Target, a DUF4760 domain-containing protein from Bradyrhizobium: MAVDFGNVPQWITVGIAAMAGWLAYTSLQSQRVIARRRAAFDMFLKTETDEKMLTAFDKFHAGIQAMRKASSVEAFCISEDKETREHYFCIRKYLNIHELIAVGLREEVLDADVVYFYWGDTLTNHYSDAKPVLDFLAKREKNKYTYADLHELNAKWVARKAKATG

Starting binder, a nanobody (VHH): EVQLVESGGGLVKPGGSLRLSCAASGFTFSSLRMAWFRQAPGKEREFVSAIFNNGETIYADSVKGRFTISRDNAKNSLYLQMNSLRAEDTAVYYCAALVSRSGRPPRLYWGQGTLVTVSS

Predicted starting complex, target first:
């Protein structure tokens, strides 16, 4: 009976190091996925309890109603009337929140499937409600990239919803 | 008021199968988006699968091809068929329902969970 103590083959050592590197890599990727899902989950739990977010939701709906009663979308968006300006800014604030969500998805800080589960209908419905304001901004502002990520996300999710329902 | 009760958890050997059920009451079930989450000991709760009221399904990558989510609107029930189970699937599994509210963000309601243990 002989035991070879003096020669651990280099390919065994390399194999162990490669396996350790692979395990570390897969662990890091798994933690990134979990972190994105946790970030999306925590964000939506916060929207249920955050008074600022609840207020933004309510004021968005009031702003959309005010827009629909205006003589035109342009008149609404450029009005100097104090009450009308507040409604317009509440719509813009709400759109800004959703642009940040869209950026978070593009930058892979938020998990797309979790955000779609929570917010898929909300985002596409409210985008549709605010479309006249979005169209006005695209026409009148010289910066064509205003809400660019939100536009792309809405298009992607509208297509996703249409494919699922036929 | 939504009430969610999970059942069907238990001990199963690797490679085995298990079917989880979730009975929902207190709301119009066909209008709910339903999901399964799980929480392994010492880990944070993670998304497993969801089924929308329009029939669309989504799955975490770790369970695709092994788990199947389904619903029976006539029985107000959500199901998770789990095949080819692995030790890593050991967790408490939670049924979840996303309830839309007029003028407010959607709210997620949770069941109390059912334990699935996959062990040799």
């Amino acid at each position: 009976m002989a035991v070879d103590f003096g020669n651990v083959p280099q390919w065994i050592t390399v194999g162990i190091a490669a396996m350790a590197g692979w395990l570390a890599y897969t662990s890091l990727q798994s933690q990134r996925v979990i972190a994105r899902r946790r970030a999306a989950f925590d964000m939506f739990l916060k929207t249920e309890t955050d008074e600022k977010m609840l207020t933004a939701f309510d004021k968005f709906h009031a702003g959309i109603q005010a827009m629909r009663k205006a003589s035109s979308v342009e008149a609404f968006c450029i009005s100097e009337d104090k009450e009308t300006r507040e409604h317009y800014f509440c719509i813009r604030k709400y759109l800004n929140i959703h642009e940040l969500i869209a950026v978070g998805l593009r930058e892979e800080v938020l998990d797309a499937d979790v955000v779609y589960f929570y917010w898929g209908d909300t985002l596409t419905n409210h985008y549709s409600d605010a479309k006249p304001v979005l169209d006005f901004l695209a026409k009148r502002e010289k910066n064509k990239y205003t809400y660019a990520d939100l536009h792309e996300l809405n298009a992607k999710w509208v297509a996703r919803k249409a494919k699922a329902t036929g | 008021e939504v009430q969610l009760v999970e059942s069907g958890g238990g001990l199963v050997k690797p490679g085995g199968s298990l079917r989880l059920s979730c009975a929902a009451s207190g709301f119009t079930f066909s209008s709910l988006r339903m999901a399964w989450f799980r929480q392994a000991p010492g880990k944070e709760r993670e998304f497993v699968s969801a089924i929308f009221n329009n029939g669309e399904t989504i799955y975490a990558d770790s369970v695709k091809g092994r788990f199947t989510i389904s619903r029976d609107n006539a029985k107000n029930s959500l199901y998770l068929q789990m095949n080819s189970l692995r030790a890593e699937d050991t967790a408490v599994y939670y049924c979840a329902a996303l309830v839309s509210r007029s003028g407010r963000p959607p709210r997620l309601y949770w069941g109390q969970g059912t334990l699935v243990t996959v062990s040799s």

The site is helical and centers on target Phe117, which meets side chains from all three binder CDRs. CDR3 extends toward target Glu48, Phe57 and Trp119, while the framework touches target Phe41 and Val114. Numbering is sequential along each chain, not by an antibody scheme.

All structures and binding effects here are computed, not measured. Each design changes the template, meaning the best binder so far.

## Design 1: p.Pro106Met

Binder Pro106, in CDR3, rests against target Trp119. The predicted effect of p.Pro106Met is a large loss in affinity, and the template stands. No reliable bound arrangement emerges. Proline restricts the backbone, so it may hold the loop in a shape that methionine cannot maintain.

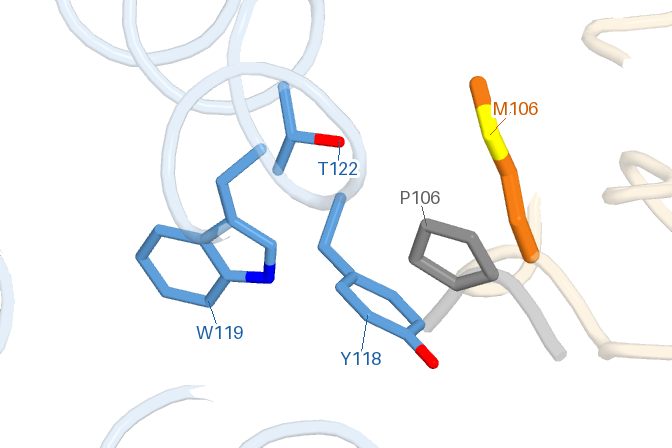
The change p.Pro106Met, with the old side chain gray, the new one orange, and target Tyr118, Trp119 and Thr122 blue. Only one of the repeated predictions is pictured each time, with dashes for its possible hydrogen bonds; a bond that most other predictions lack is treated as absent in the text.

## Design 2: p.Arg33Trp + p.Leu98Met

Arg33, in CDR1, lies against target Phe117, hydrogen-bonds to its backbone and forms a salt bridge with target Asp121. Leu98, in CDR3, contacts target Phe117 and Tyr118. Evaluated against the target, the variant shows a large computed loss in affinity and is dropped. Its position on the target is uncertain. Tryptophan may crowd the site, or methionine may fit less well than leucine, but the effects cannot be separated.

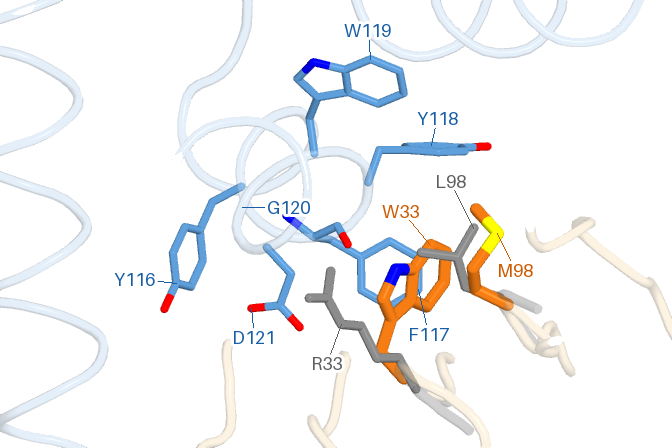
The changes p.Arg33Trp + p.Leu98Met, laid onto the template's pose beside target Tyr116 through Asp121.

## Design 3: p.Gly103Asp + p.Arg104Gly

In CDR3, Gly103 grazes target Phe57, Asp58 and His61, and Arg104 grazes target Leu54 and Phe57. The modeled complex suggests that the pair leaves binding about the same, so the template stays. Both new residues remain marginal contacts, and binder Glu56 loses its hydrogen bond to target Tyr116. The original residues probably contribute little that can be lost.

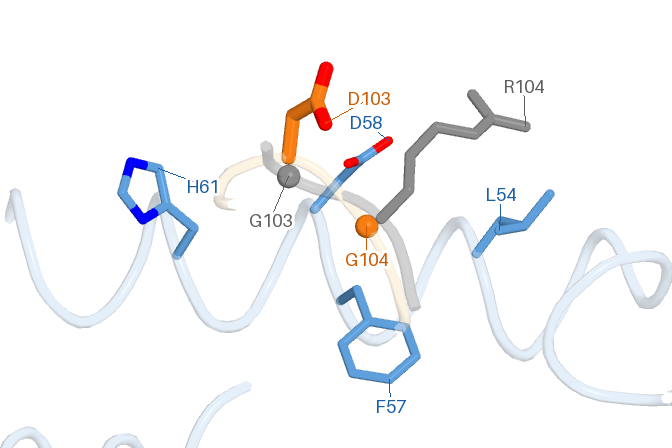
The changes p.Gly103Asp + p.Arg104Gly with target Leu54, Phe57, Asp58 and His61.

## Design 4: p.Phe52Asn

Phe52, in CDR2, sits against target Tyr116 and Phe117. The prediction for p.Phe52Asn is a steep drop in affinity, and the change is discarded. The binder can no longer be placed with confidence. A small polar amide is presumably a poor substitute for a hydrophobic group covering these aromatic rings.

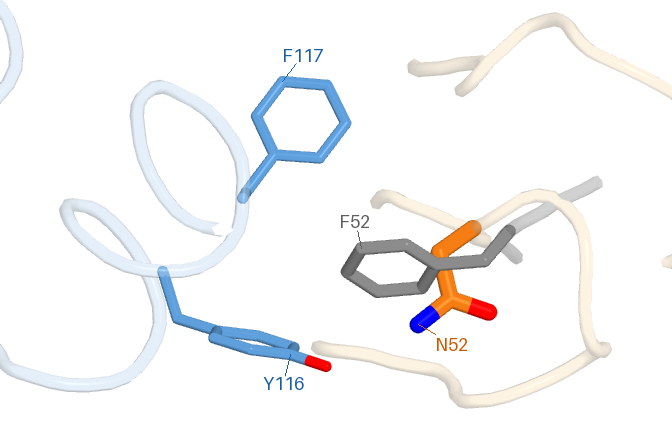
The change p.Phe52Asn beside target Tyr116 and Phe117.

## Design 5: p.Arg33Gly

This change removes the CDR1 side chain that bonds to target Asp121 and the backbone of target Phe117. Assessed against the target, p.Arg33Gly shows essentially no change in predicted affinity and is not kept.

Gly33 only brushes target Phe117, and binder Pro105 loses target Thr47 and Leu54. However, binder Arg45 and Arg104 settle against target Phe41 and Phe57, respectively, and the binder Gly103 backbone hydrogen-bonds to target His126. These gains may offset the losses.

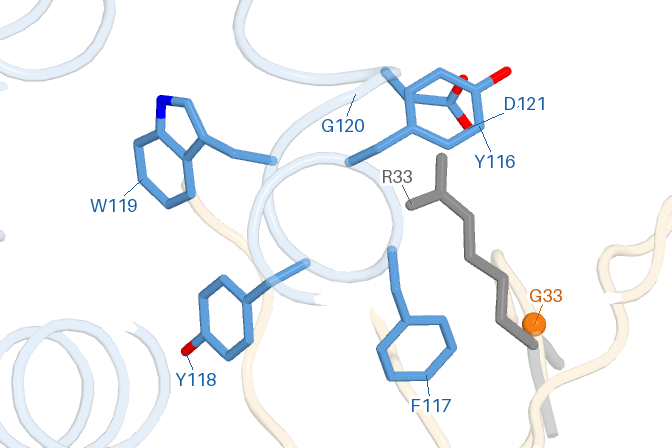
The change p.Arg33Gly with target Tyr116 through Asp121.

## Design 6: p.Arg104Tyr

Binder Arg104 makes only glancing contact with target Leu54 and Phe57. Modeling suggests that p.Arg104Tyr binds much like the template, which is retained. The tyrosine merely skims target Phe57, so its ring probably adds little buried surface. Binder Glu56 loses its bond to target Tyr116, and binder Pro105 loses target Thr47 and Trp119, without evident cost.

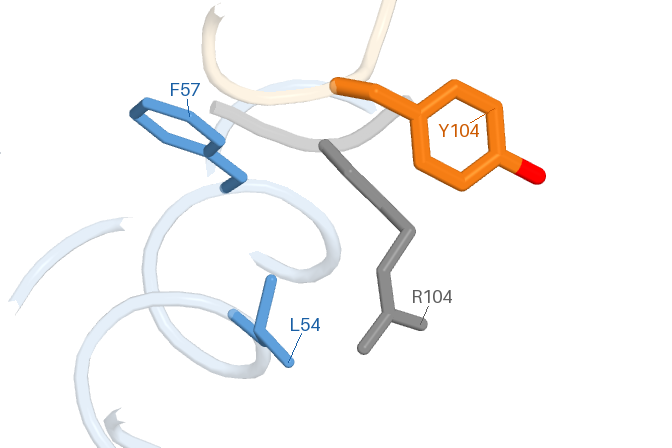
The change p.Arg104Tyr near target Leu54 and Phe57.

## Design 7: p.Arg33Lys + p.Ser100Val

Binder Arg33 engages target Phe117 and Asp121, whereas Ser100, in CDR3, has no consistent partner. The expected result of the pair is a gain in affinity, and this design becomes the template.

Lys33 keeps the backbone hydrogen bond to target Phe117 and the salt bridge with target Asp121. Val100 now supplies the close packing against that aspartate, while binder Glu56 loses its bond to target Tyr116. Preserving the charge pair while engaging more of CDR3 may explain the gain, though neither change is tested alone.

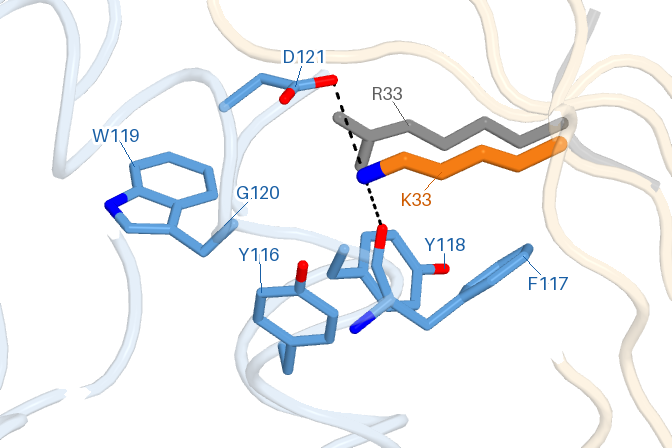
The change p.Arg33Lys with target Tyr116 through Asp121.

## Design 8: p.Arg107Tyr

Arg107, in CDR3, leans on target Glu48. The variant p.Arg107Tyr shows no real difference in computed affinity and is not adopted. Tyrosine makes the same contact, suggesting that it does not depend on a positive charge.

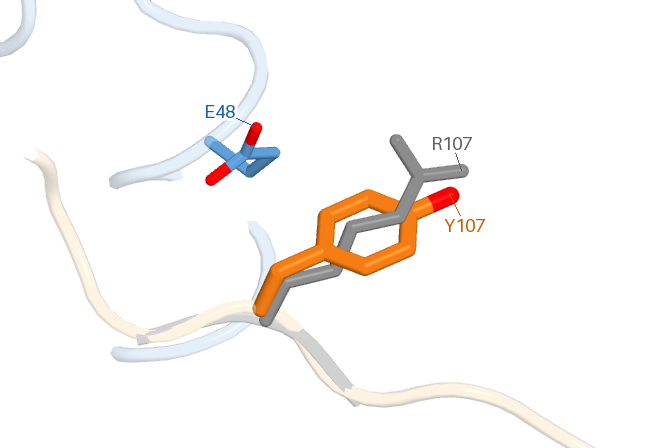
The change p.Arg107Tyr beside target Glu48.

## Design 9: p.Phe52Leu + p.Leu108Val

Binder Phe52 covers target Tyr116 and Phe117. Leu108, in CDR3, touches target Tyr118 and hydrogen-bonds through its backbone to target Glu48. The modeled complex indicates little change in binding, and the template holds.

Leu52 retains both aromatic partners, while Val108 keeps target Tyr118 but loses the hydrogen bond. Taken with the asparagine result, this suggests that binder position 52 needs hydrophobic bulk but not necessarily a ring.

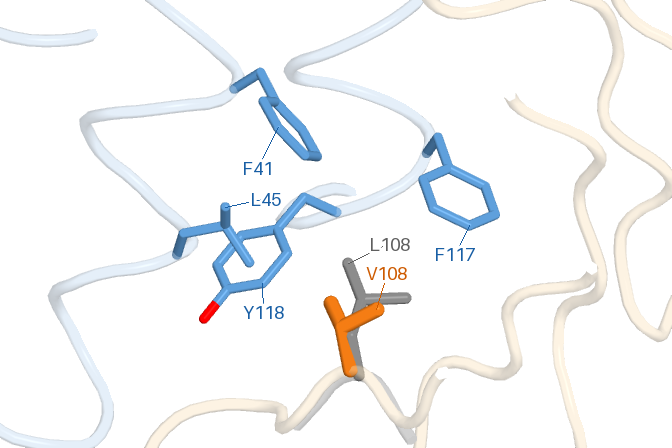
The change p.Leu108Val with target Phe41, Leu45, Phe117 and Tyr118.

## Design 10: p.Leu98Trp + p.Arg107Ser

Binder Leu98 nestles against target Phe117 and Tyr118, and binder Arg107 meets target Glu48. The prediction for this pair is much weaker binding, and neither change is kept. No dependable pose is available to inspect. Tryptophan is plausibly too large for the space leucine fills, although shortening residue 107 may also contribute.

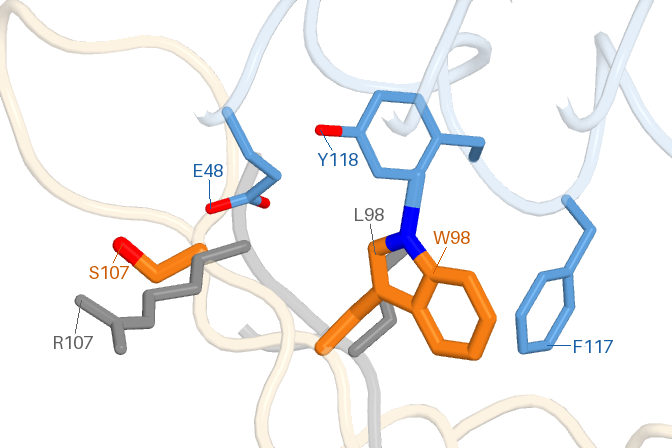
The changes p.Leu98Trp + p.Arg107Ser with target Glu48, Phe117 and Tyr118.

## Design 11: p.Leu108Phe

Binder Leu108 contacts target Tyr118, with its backbone bonded to target Glu48. Evaluated against the target, p.Leu108Phe leaves predicted affinity about level, and the template is unchanged. The ring reaches target Phe117 as well as Tyr118, but the hydrogen bond disappears, and the two effects may cancel.

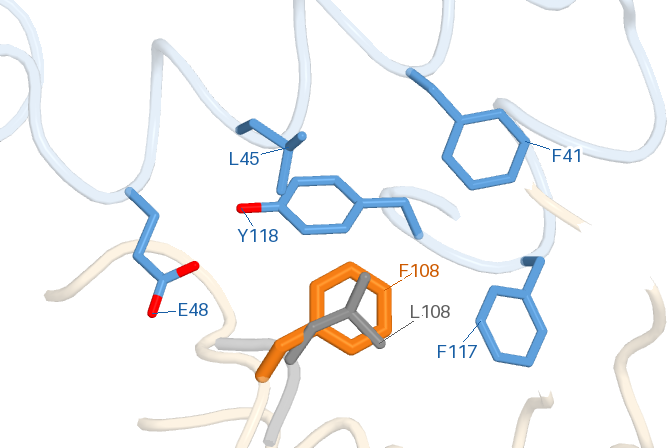
The change p.Leu108Phe with target Phe41, Leu45, Glu48, Phe117 and Tyr118.

## Design 12: p.Arg104Lys

Binder Arg104 lies just within reach of target Leu54, Phe57 and Asp58. The model suggests that p.Arg104Lys neither tightens nor loosens binding, so arginine stays. Lysine only grazes target Phe57, while binder Glu56 gains packing against target Arg160. A charge-preserving swap at so peripheral a position probably alters little.

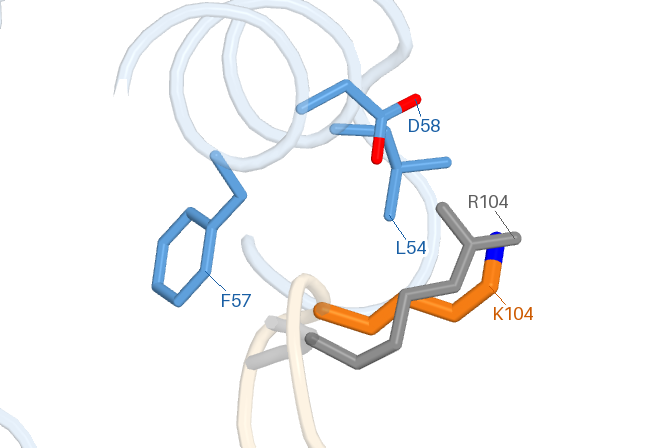
The change p.Arg104Lys near target Leu54, Phe57 and Asp58.

## Design 13: p.Gly103Trp

Binder Gly103 has only faint contact with target Phe57 and Asp58. The predicted effect of p.Gly103Trp is a large gain in affinity, and the change enters the template.

Trp103 lies against target Phe60, His61 and His126 and hydrogen-bonds to His61. The backbone of binder Ser102 also gains a bond to target His126. The indole, with its broad face and hydrogen-bond donor, appears to suit an aromatic, partly polar patch that glycine leaves uncovered. The smaller, charged aspartate in design 3 does not engage this patch.

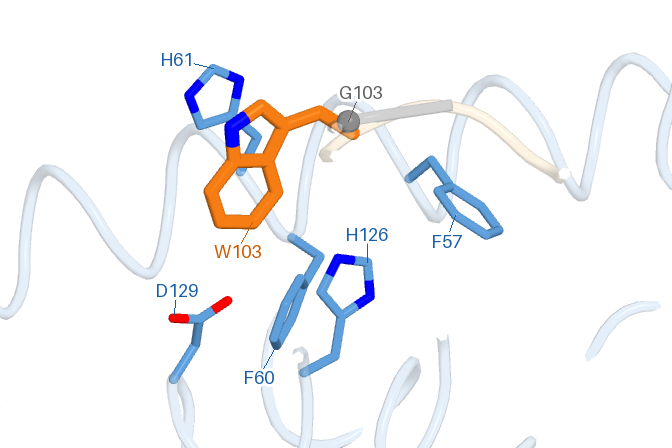
The change p.Gly103Trp with target Phe57, Phe60, His61, His126 and Asp129.

## Design 14: p.Leu98Ile

Binder Leu98 sits against target Phe117 and Tyr118. The variant p.Leu98Ile shows a loss in computed affinity, and leucine is retained.

Isoleucine keeps both partners. Elsewhere, binder Trp103 adds target Ile64 and Asp129, binder Glu56 adds target Ala164, and binder Arg107 loses target Glu48. Binder Glu44 also no longer sits close to the like-charged target Asp42. These contacts do not explain the loss, though branching nearer the backbone may fit the site less well.

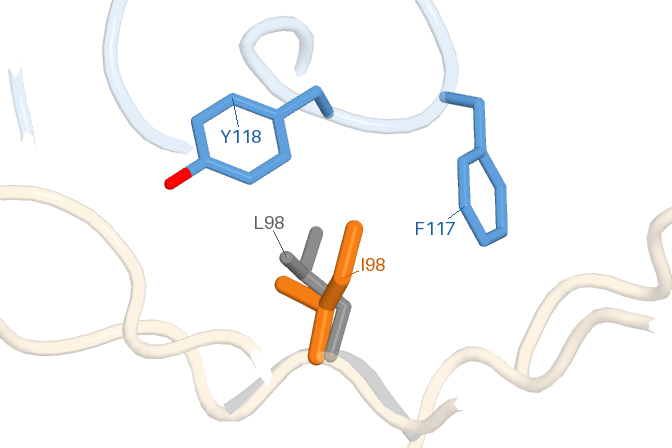
The change p.Leu98Ile beside target Phe117 and Tyr118.

## Design 15: p.Ser102Tyr + p.Leu108Tyr

In CDR3, Ser102 bonds through its backbone to target His126, and Leu108 touches target Phe117 and Tyr118. The modeled complex suggests that the pair tightens binding relative to the template, and both changes are kept.

Tyr102 preserves the backbone bond, lies along target Asn125, His126 and Asp129, and hydrogen-bonds to Asp129. Tyr108 keeps leucine's partners and adds target Phe41 and a backbone bond to target Glu48. Binder Pro105 also reaches that glutamate, and binder Pro106 gains packing and a backbone bond with target Tyr118, while binder Val100 loses target Asp121. The tyrosines may brace the loop on both sides, but their separate contributions are unknown.

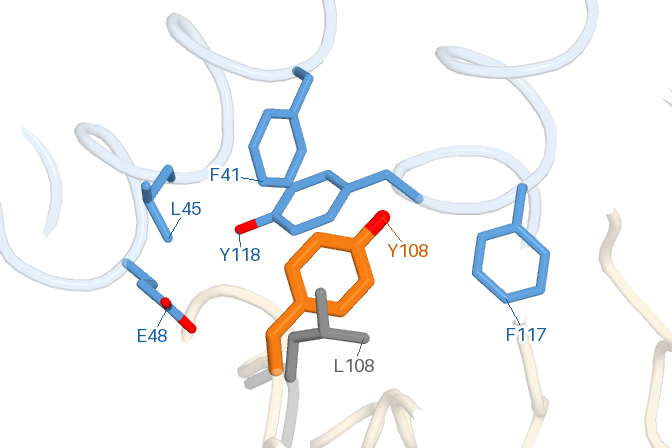
The change p.Leu108Tyr with target Phe41, Leu45, Glu48, Phe117 and Tyr118.

## The best design

Design 15 is the best overall, carrying p.Arg33Lys + p.Ser100Val + p.Ser102Tyr + p.Gly103Trp + p.Leu108Tyr. It is predicted to bind far better than the starting nanobody, with a confidently modeled interface.

Final sequence: EVQLVESGGGLVKPGGSLRLSCAASGFTFSSLKMAWFRQAPGKEREFVSAIFNNGETIYADSVKGRFTISRDNAKNSLYLQMNSLRAEDTAVYYCAALVVRYWRPPRYYWGQGTLVTVSS

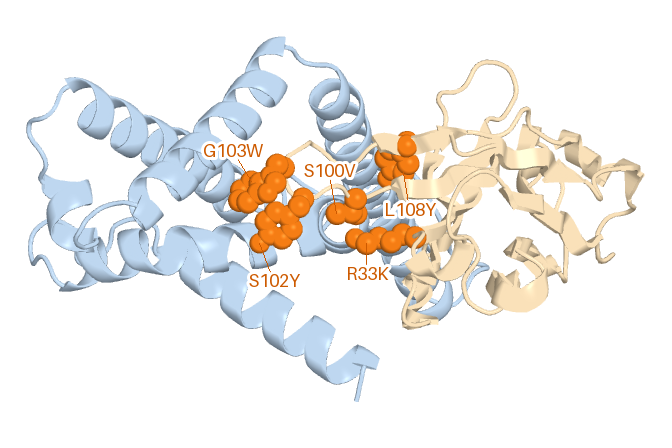
The final complex, with the target pale blue, the binder pale orange and side chains that differ from the start as orange spheres.

## What the target wants from a binder

The predictions favor a close hydrophobic fit around target Tyr116, Phe117 and Tyr118, with leucine at binder position 98 and a sizable nonpolar residue at 52. They also favor aromatic side chains that can hydrogen-bond along CDR3. Tryptophan at 103, reaching target Phe60, His61 and His126, is the clearest case, and tyrosines at 102 and 108 help as a pair. Lysine at 33 with valine at 100 is also favored, although the salt bridge to target Asp121 appears dispensable.

The predictions argue against replacing binder Pro106, putting a small polar residue at 52 or altering Leu98, where even isoleucine fares worse. Tryptophan at 33 is suspect but untested alone. Binder position 104 tolerates varied side chains, and 107 accepts tyrosine, neither with any predicted benefit.